# Substitutions in a nanobody modelled against a bacterial thioredoxin-like protein

The target was a bacterial thioredoxin-like fold domain-containing protein, possibly a single domain of it.

Target sequence: MSKEVWIIGVDPPCPRCALTRQRVERISKEMSVPLNIRHMIYSDLEAQAFAKSLGKETGTAKHVADKTGIHVDWDHVHAVVANPPSRPEDFDEIDGIARQWSPEMDEAIRHCQQKADSVGILMTPILVVDGQVKHHGSVPSLEQLRSWLV

Starting nanobody, numbered sequentially rather than by an antibody scheme: QVQLVESGGGLVQTGDSLRLSCAASGRTSRIVSMGWFRQAPGKERELVAAIESFFEIEYYADFAKGRFTISRDNAKNMLYLRMSSLKPEDTAVYYCAANLKYKPITNREGYGYWGQGTQVTVSS

Folding the sequences together gives this model.
């Protein structure tokens, strides 16, 4: 039986959601039994219903910041996207807006990721494998993804 | 290549409400942010409100705060500006604009695509 994998993000995809999607799709192509992958939007009724069944809601870093009062320097976040200081570990294998991701992008919103659970938010990108949230709020490494998916 | 078409402008009375719409087409998946700008006769074009795609952050100019609401519907590629408590000072041509560059949403320099504009006139 192939695993059921949901990637819950924003539309159109930001660099974080795009990279997560590409990494999962590539891992699936390497497997003898491909993953059953769904790409969902955090505001879709099905995504919201899933989070609610866990006593949570879906959101972005902005939603976490609003709920916690954490200050995020959004101009800095956008500047990092415009000129990524570091390259992803699989840079040569990623396309499009995903190439604008860097560890610094996730670091700039790390406080939101760290507090998301405390305010009941599954923060995008959200990775769900066979009905279980494996990760949310940052782009997982290839090593992490393989440990959950293979 | 993004095309933007505004609608919903018109003549209204002081205190009225009005909703502007902007239909986006073309390479809309590349849009980083969208915004509404306005230009009154003899004045520079100024930012009214903007919304960005990655986190849905909203910006409002001081004159718009509490009176105007920006929103978008990505399924329909629509941007809206709901204006309430309109004043004669709000009389201007309102433009929809799209930013495809990775620049802050308040930075006009990043907005490379513009609609034709829609006139809003608020009478005393």
């Amino acid at each position: 039986m192939s695993k059921e994998v949901w990637i819950i993000g924003v539309d159109p995809p930001c660099p974080r959601c795009a990279l997560t999607r590409q990494r999962v799709e590539r891992i699936s192509k390497e497997m003898s039994v491909p993953l059953n992958i769904r790409h969902m939007i955090y505001s879709d009724l099905e995504a919201q219903a899933f989070a609610k069944s866990l006593g949570k809601e879906t959101g972005t870093a902005k939603h976490v910041a609003d709920k916690t009062g954490i200050h995020v320097d959004w101009d800095h976040v956008h500047a990092v996207v415009a000129n990524p200081p570091s390259r992803p570990e699989d840079f040569d294998e990623i396309d499009g807006i995903a190439r604008q991701w860097s560890p610094e992008m996730d670091e700039a919103i790390r406080h939101c990721q760290q507090k998301a659970d405390s305010v009941g938010i599954l923060m995008t990108p959200i990775l769900v494998v066979d009905g279980q949230v494996k990760h949310h709020g940052s782009v997982p490494s290839l090593e992490q993804l393989r440990s959950w998916l293979v | 290549q993004v095309q933007l078409v505004e609608s919903g402008g018109g003549l209204v009375q002081t205190g009225d409400s009005l909703r502007l719409s902007c239909a986006a087409s073309g390479r809309t998946s590349r849009i980083v942010s969208m915004g509404w700008f306005r230009q009154a006769p003899g004045k520079e074009r100024e930012l009214v409100a903007a919304i960005e795609s990655f986190f849905e952050i909203e910006y409002y100019a001081d004159f718009a705060k509490g009176r105007f609401t920006i929103s978008r519907d990505n399924a329909k590629n629509m941007l809206y500006l709901r204006m309430s408590s309109l004043k004669p000072e709000d009389t201007a041509v309102y433009y929809c604009a799209a930013n495809l560059k990775y620049k802050p949403i308040t930075n006009r320099e990043g907005y490379g695509y513009w609609g034709q504009g829609t006139q809003v006139t608020v009478s005393s």

All structures and binding outcomes described here came from prediction, and none was measured.

## 1. Candidate S53N

The S53N substitution, in the nanobody's CDR2, left the modelled interaction essentially unchanged. Ser53 had rested against Pro12 in a target loop, and asparagine did the same. The larger polar side chain apparently fitted but found no additional partner, so the starting design remained the template, the sequence on which the next substitution was made.

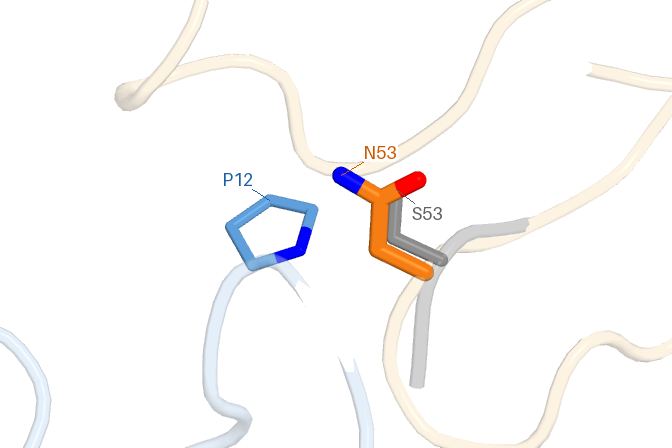
S53N beside target Pro12, with the old side chain in gray, the new one in orange and the target in blue. These views use one predicted model apiece and draw its polar contacts as dashes; the description keeps to bonds found in a majority of the models.

## 2. Candidate E52N

With E52N in CDR2, the modelled interaction became much weaker. Glu52 had hydrogen-bonded to and lain against His78 on a target helix, whereas the variant could not be placed reliably on the target. Asparagine can also form hydrogen bonds, but it is shorter and uncharged, suggesting that the histidine called for glutamate's reach, its charge or both. Glu52 was retained.

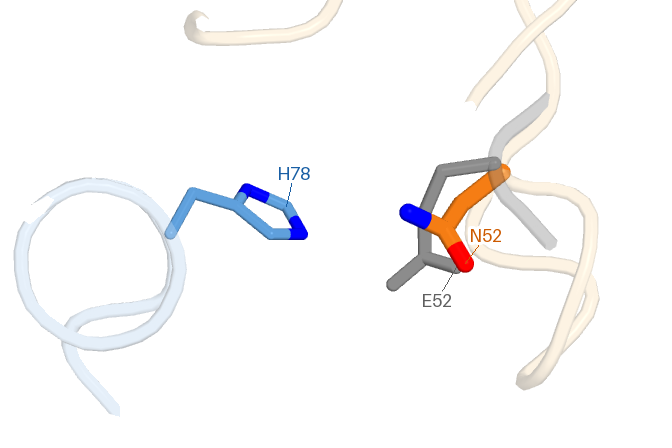
E52N near target His78, with the variant laid onto the earlier design's pose.

## 3. Candidate S53G

Introducing S53G weakened the modelled interaction. Serine's contact with target Pro12 gave way to a complex with no dependable binding orientation. Since asparagine had been tolerated here, the cost probably came from having no side chain to meet the proline, or from the flexibility glycine added to CDR2. The template kept Ser53.

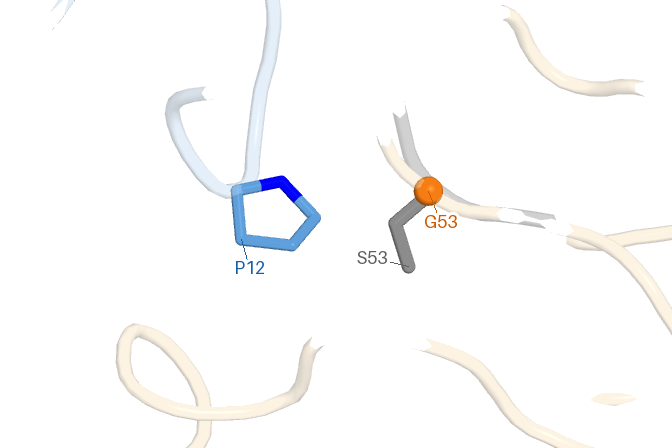
S53G shown with target Pro12.

## 4. Candidate F55G

The modelled interaction was far weaker after F55G in CDR2. Phe55 had nestled among target Ala61, Trp74, Val77, Met105 and Ile109, while its backbone hydrogen-bonded to Thr60. The glycine variant had no well-defined pose. Glycine could in principle keep a backbone bond, so the likelier loss was the ring that filled this hydrophobic pocket between helices. The substitution was discarded.

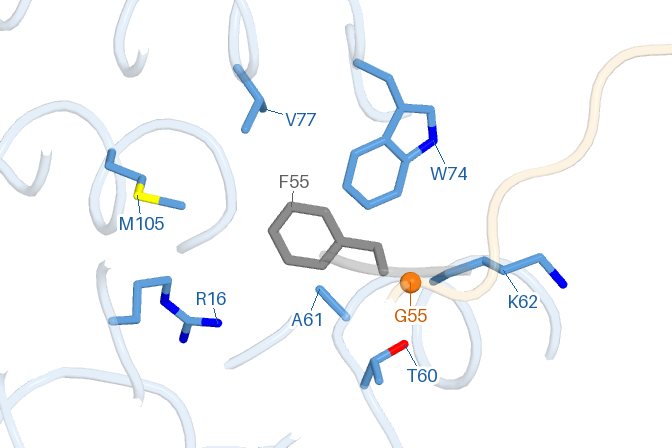
F55G laid onto the earlier design's pose, among target Arg16, Thr60, Ala61, Lys62, Trp74, Val77 and Met105.

## 5. Candidate E52K

E52K made the modelled interaction much weaker. The glutamate's hydrogen bond to target His78 had no clear successor, because the variant's placement was uncertain. Lysine has length but carries the opposite charge and cannot accept a hydrogen bond. Taken with E52N, this pointed to a preference for a carboxylate beside the histidine, and Glu52 stayed.

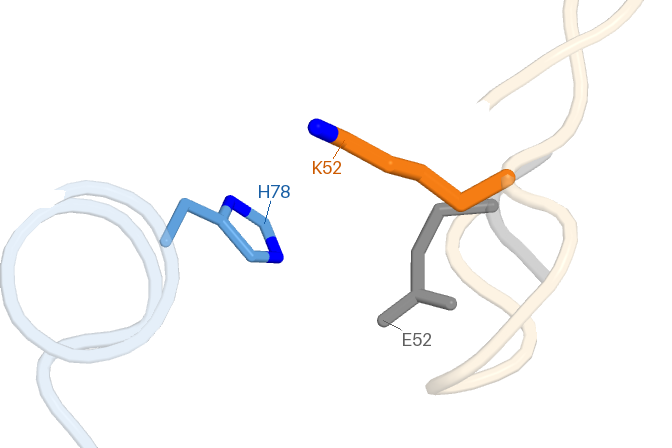
E52K shown with target His78.

## 6. Candidate E56G

The CDR2 substitution E56G greatly weakened the modelled interaction. Glu56 had leaned against Tyr42 in a target loop and formed a hydrogen bond with it. With glycine, no convincing arrangement of the complex emerged. Removing the side chain presumably cost both interactions and may also have loosened CDR2. The template was unchanged.

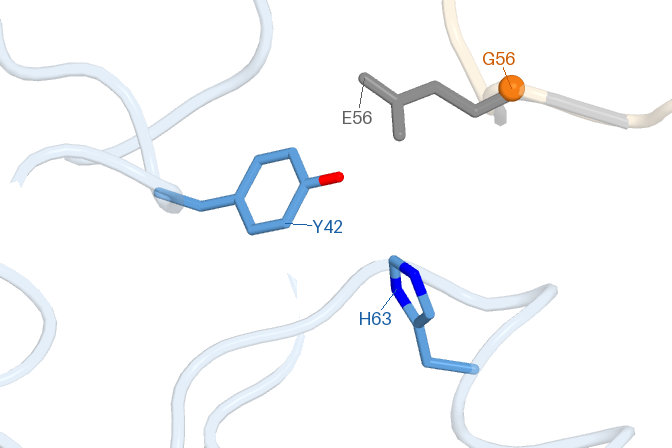
E56G laid onto the earlier design's pose, near target Tyr42 and His63.

## 7. Candidate F54M

With F54M in CDR2, the modelled interaction became stronger. Phe54 had contacted target Cys14, Pro15 and Ile97. Methionine kept the first two, gave up Ile97 and reached His78 and Val81, while the nanobody's Tyr102 gained a contact with Pro15. A flexible nonpolar chain may have followed the surface between the target's Cys14 loop and His78 helix better than a rigid ring. This candidate became the template.

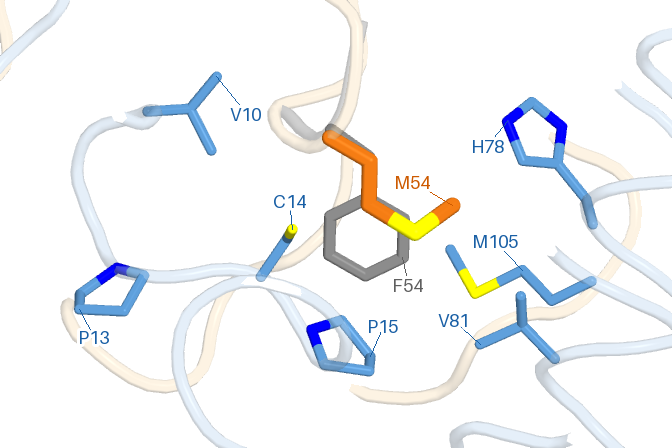
F54M among target Val10, Pro13, Cys14, Pro15, His78, Val81 and Met105.

## 8. Candidate Y102I

The modelled interaction weakened when Y102I was introduced in CDR3. Tyr102 had spanned target Pro15, Val81, Ala82, Ile97 and Gln100, and isoleucine maintained all of these except Pro15. Its nonpolar character suited this largely hydrophobic patch, but it seemed too small to cover it as the aromatic ring had. Tyr102 was kept.

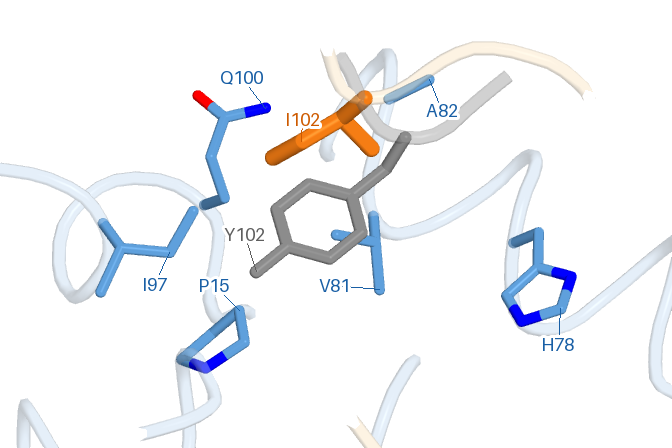
Y102I with target Pro15, His78, Val81, Ala82, Ile97 and Gln100.

## 9. Candidate E56T

E56T produced a much weaker modelled interaction. Where glutamate had bonded to target Tyr42, the threonine variant yielded no trustworthy pose. Threonine has a hydroxyl, but it is short, branched and neutral, so polarity alone appeared insufficient at this position. The substitution was not carried forward.

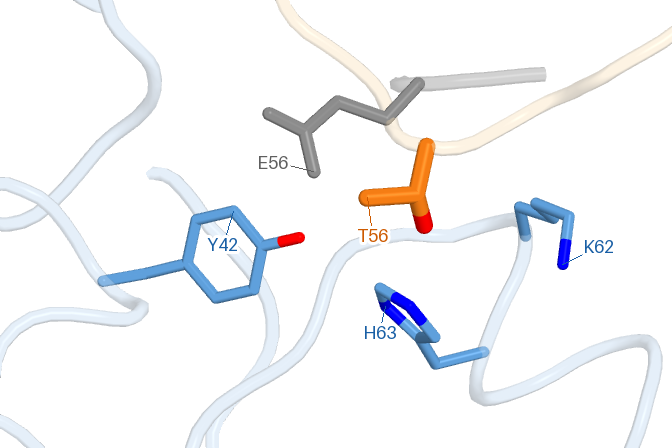
E56T laid onto the earlier design's pose, near target Tyr42, Lys62 and His63.

## 10. Candidate E56D

E56D strengthened the modelled interaction. Aspartate preserved both the hydrogen bond and the side-chain packing with target Tyr42, so the contacts alone did not explain the gain. The shorter side chain may have presented the carboxylate with less freedom to move. Alongside the glycine and threonine results, this suggested that the acidic group mattered more than glutamate's length. The template now carried F54M and E56D.

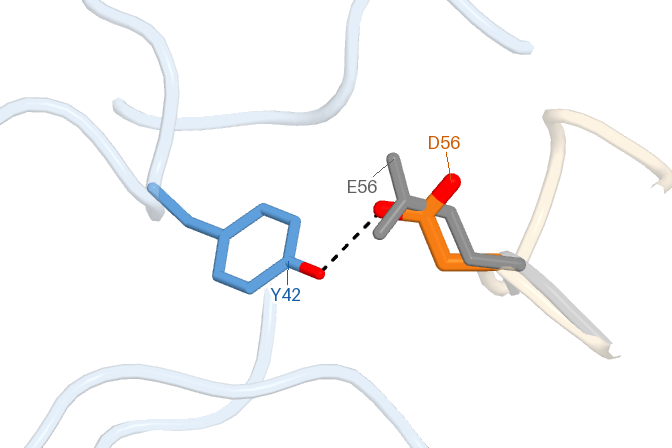
E56D shown with target Tyr42.

## 11. Candidate Y102K

After Y102K, the modelled interaction was far weaker. Lysine only grazed target Ala82 and Gln100 and lost the tyrosine's contacts with Pro15, Val81 and Ile97. A new contact between the nanobody's framework Asn74 and target Asp11 did not compensate. A slender, charged side chain was probably a poorer match for this nonpolar surface than isoleucine had been. The template retained Tyr102.

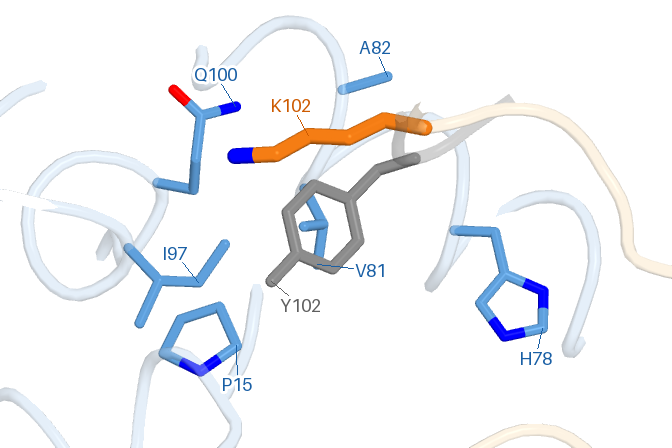
Y102K with target Pro15, His78, Val81, Ala82, Ile97 and Gln100.

## 12. Candidate S53N

Made on the template carrying F54M and E56D, S53N caused no appreciable change in the modelled interaction. Asparagine again took over serine's contact with target Pro12 and added nothing. The nearby substitutions had evidently not created a use for its amide, and Ser53 remained.

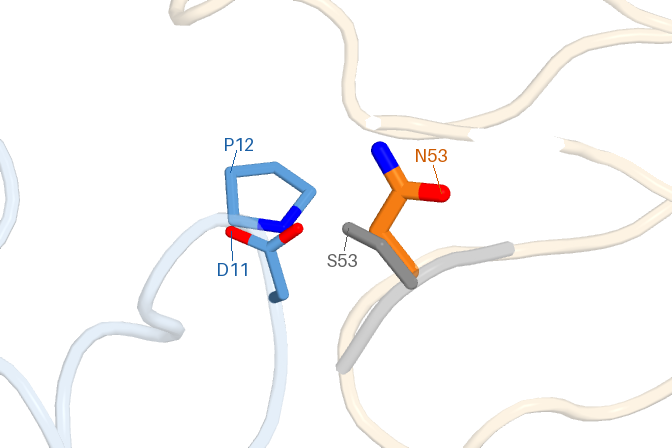
S53N near target Asp11 and Pro12.

## 13. Candidate Y59G

Y59G, in CDR2, gave a weaker modelled interaction. Neither tyrosine nor glycine made a consistent contact with the target, so direct contacts could not account for the result. Tyr59 may have supported the conformation of the neighbouring binding residues, which glycine would do poorly. The substitution was set aside.

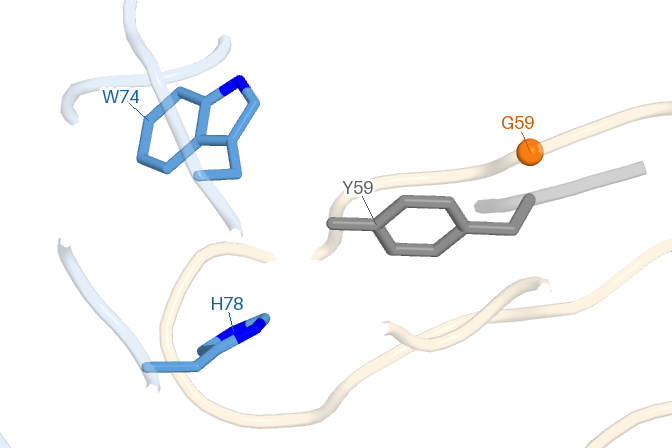
Y59G shown with target Trp74 and His78.

## 14. Candidate I57L

The modelled interaction grew stronger with I57L in CDR2. Like isoleucine, leucine lay against target Lys62 and Trp74, and the only other change was that the nanobody's Phe55 lost its contact with Met105. The contacts thus offered no clear explanation. Moving the branch point away from the backbone may have improved the fit against the tryptophan ring and the lysine's aliphatic stem. I57L joined F54M and E56D in the template.

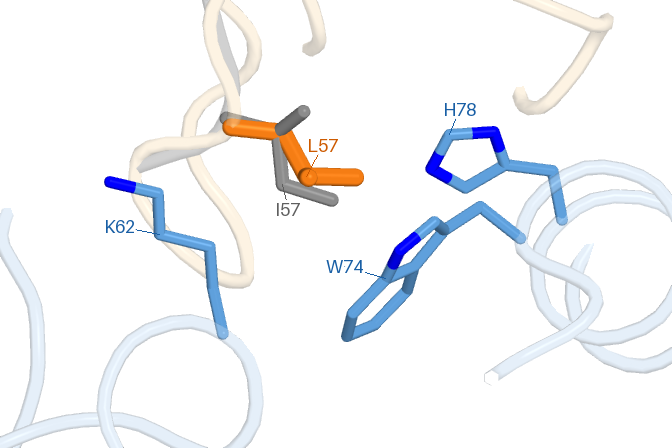
I57L with target Lys62, Trp74 and His78.

## 15. Candidate S29H

S29H, in CDR1, left the modelled interaction about as strong as before. Serine had only brushed target Pro12, and histidine came no closer to a firm contact. The position probably lay too far toward the rim of the interface for a larger side chain of this kind to matter. Ser29 was kept.

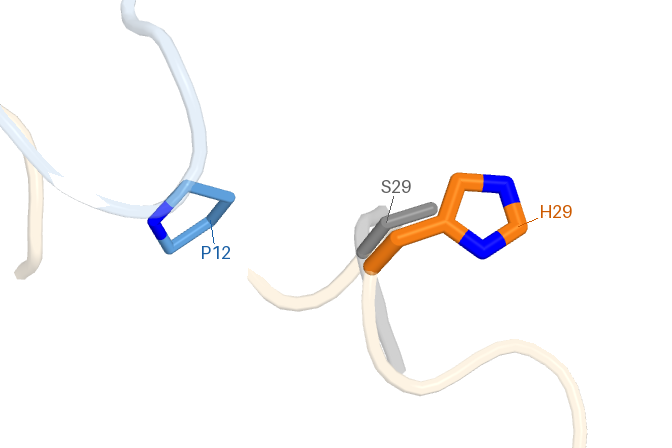
S29H shown with target Pro12.

## 16. Candidate K103S

The modelled interaction held steady after K103S in CDR3. Both lysine and serine made only marginal contact with target His78. Losing a long, positively charged side chain without consequence suggested that it had contributed little to the interface. The template was left as it was.

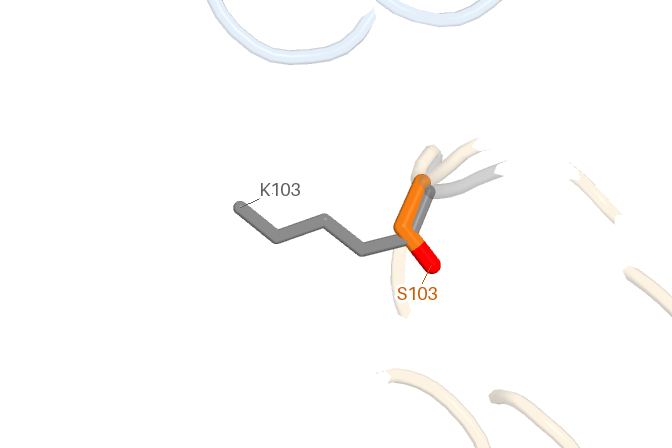
K103S, with no target residue close enough to be drawn.

## 17. Candidate I105L

With I105L in CDR3, the modelled interaction was neither clearly stronger nor clearly weaker. Leucine, like isoleucine, merely skimmed target His78. Elsewhere, the nanobody's Tyr102 lost contact with target Ile97, and its Pro104 with target Asp75. These shifts carried no evident cost, but the substitution brought no benefit and was not adopted.

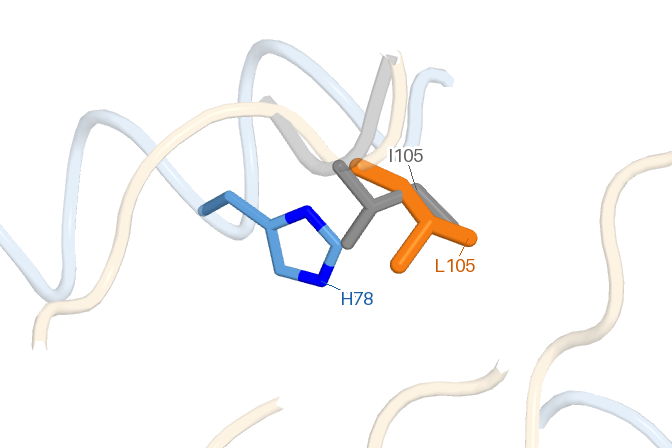
I105L shown with target His78.

## The resulting design and the target's preferences

The best design was candidate 14, which combined F54M, E56D and I57L. Its modelled interaction was much stronger than that of the starting nanobody, although the interface was predicted with only moderate confidence.

Final sequence: QVQLVESGGGLVQTGDSLRLSCAASGRTSRIVSMGWFRQAPGKERELVAAIESMFDLEYYADFAKGRFTISRDNAKNMLYLRMSSLKPEDTAVYYCAANLKYKPITNREGYGYWGQGTQVTVSS

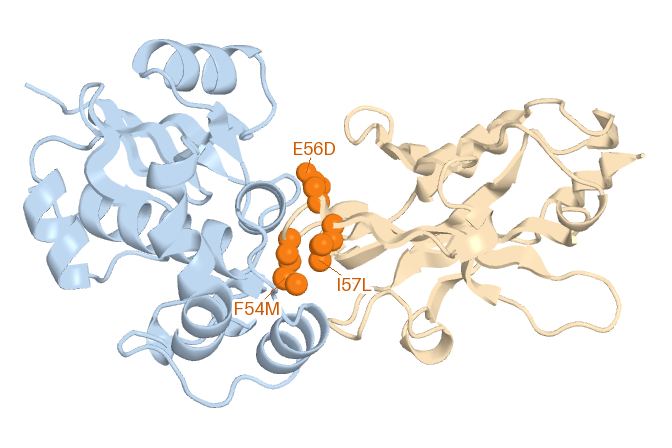
The whole final complex, with the target in pale blue, the nanobody in pale orange and the side chains that differ from the start as orange spheres.

The predictions favored an interface carried mainly by CDR2, with a hydrophobic centre flanked by acidic side chains. At the centre, nanobody position 55 called for a bulky nonpolar residue such as phenylalanine to meet target Ala61, Trp74, Val77 and Ile109, although only glycine was tested against it. Methionine was preferred to phenylalanine at 54, against target Cys14, Pro15, His78 and Val81, and leucine to isoleucine at 57, against target Lys62 and Trp74. On the flanks, the models favored glutamate at 52 for target His78 and a carboxylate at 56 for target Tyr42, with aspartate ahead of glutamate.

Outside CDR2, they favored the broad ring of Tyr102 over the target patch formed by Pro15, Val81, Ala82, Ile97 and Gln100. The nanobody's framework Arg72 and Asn74 hydrogen-bonded to target Asp11 in the final model, and its Pro104 touched Asp75, but none of the three was varied. Nanobody positions 29, 103 and 105 were indifferent to the substitutions tried, and 53 accepted serine or asparagine.

The predictions argued against replacing the acids at 52 or 56 with the neutral or basic residues tested, against a smaller aliphatic or positively charged residue at 102, and against glycine at 53, 55, 56 or 59, even though the last made no steady contact with the target.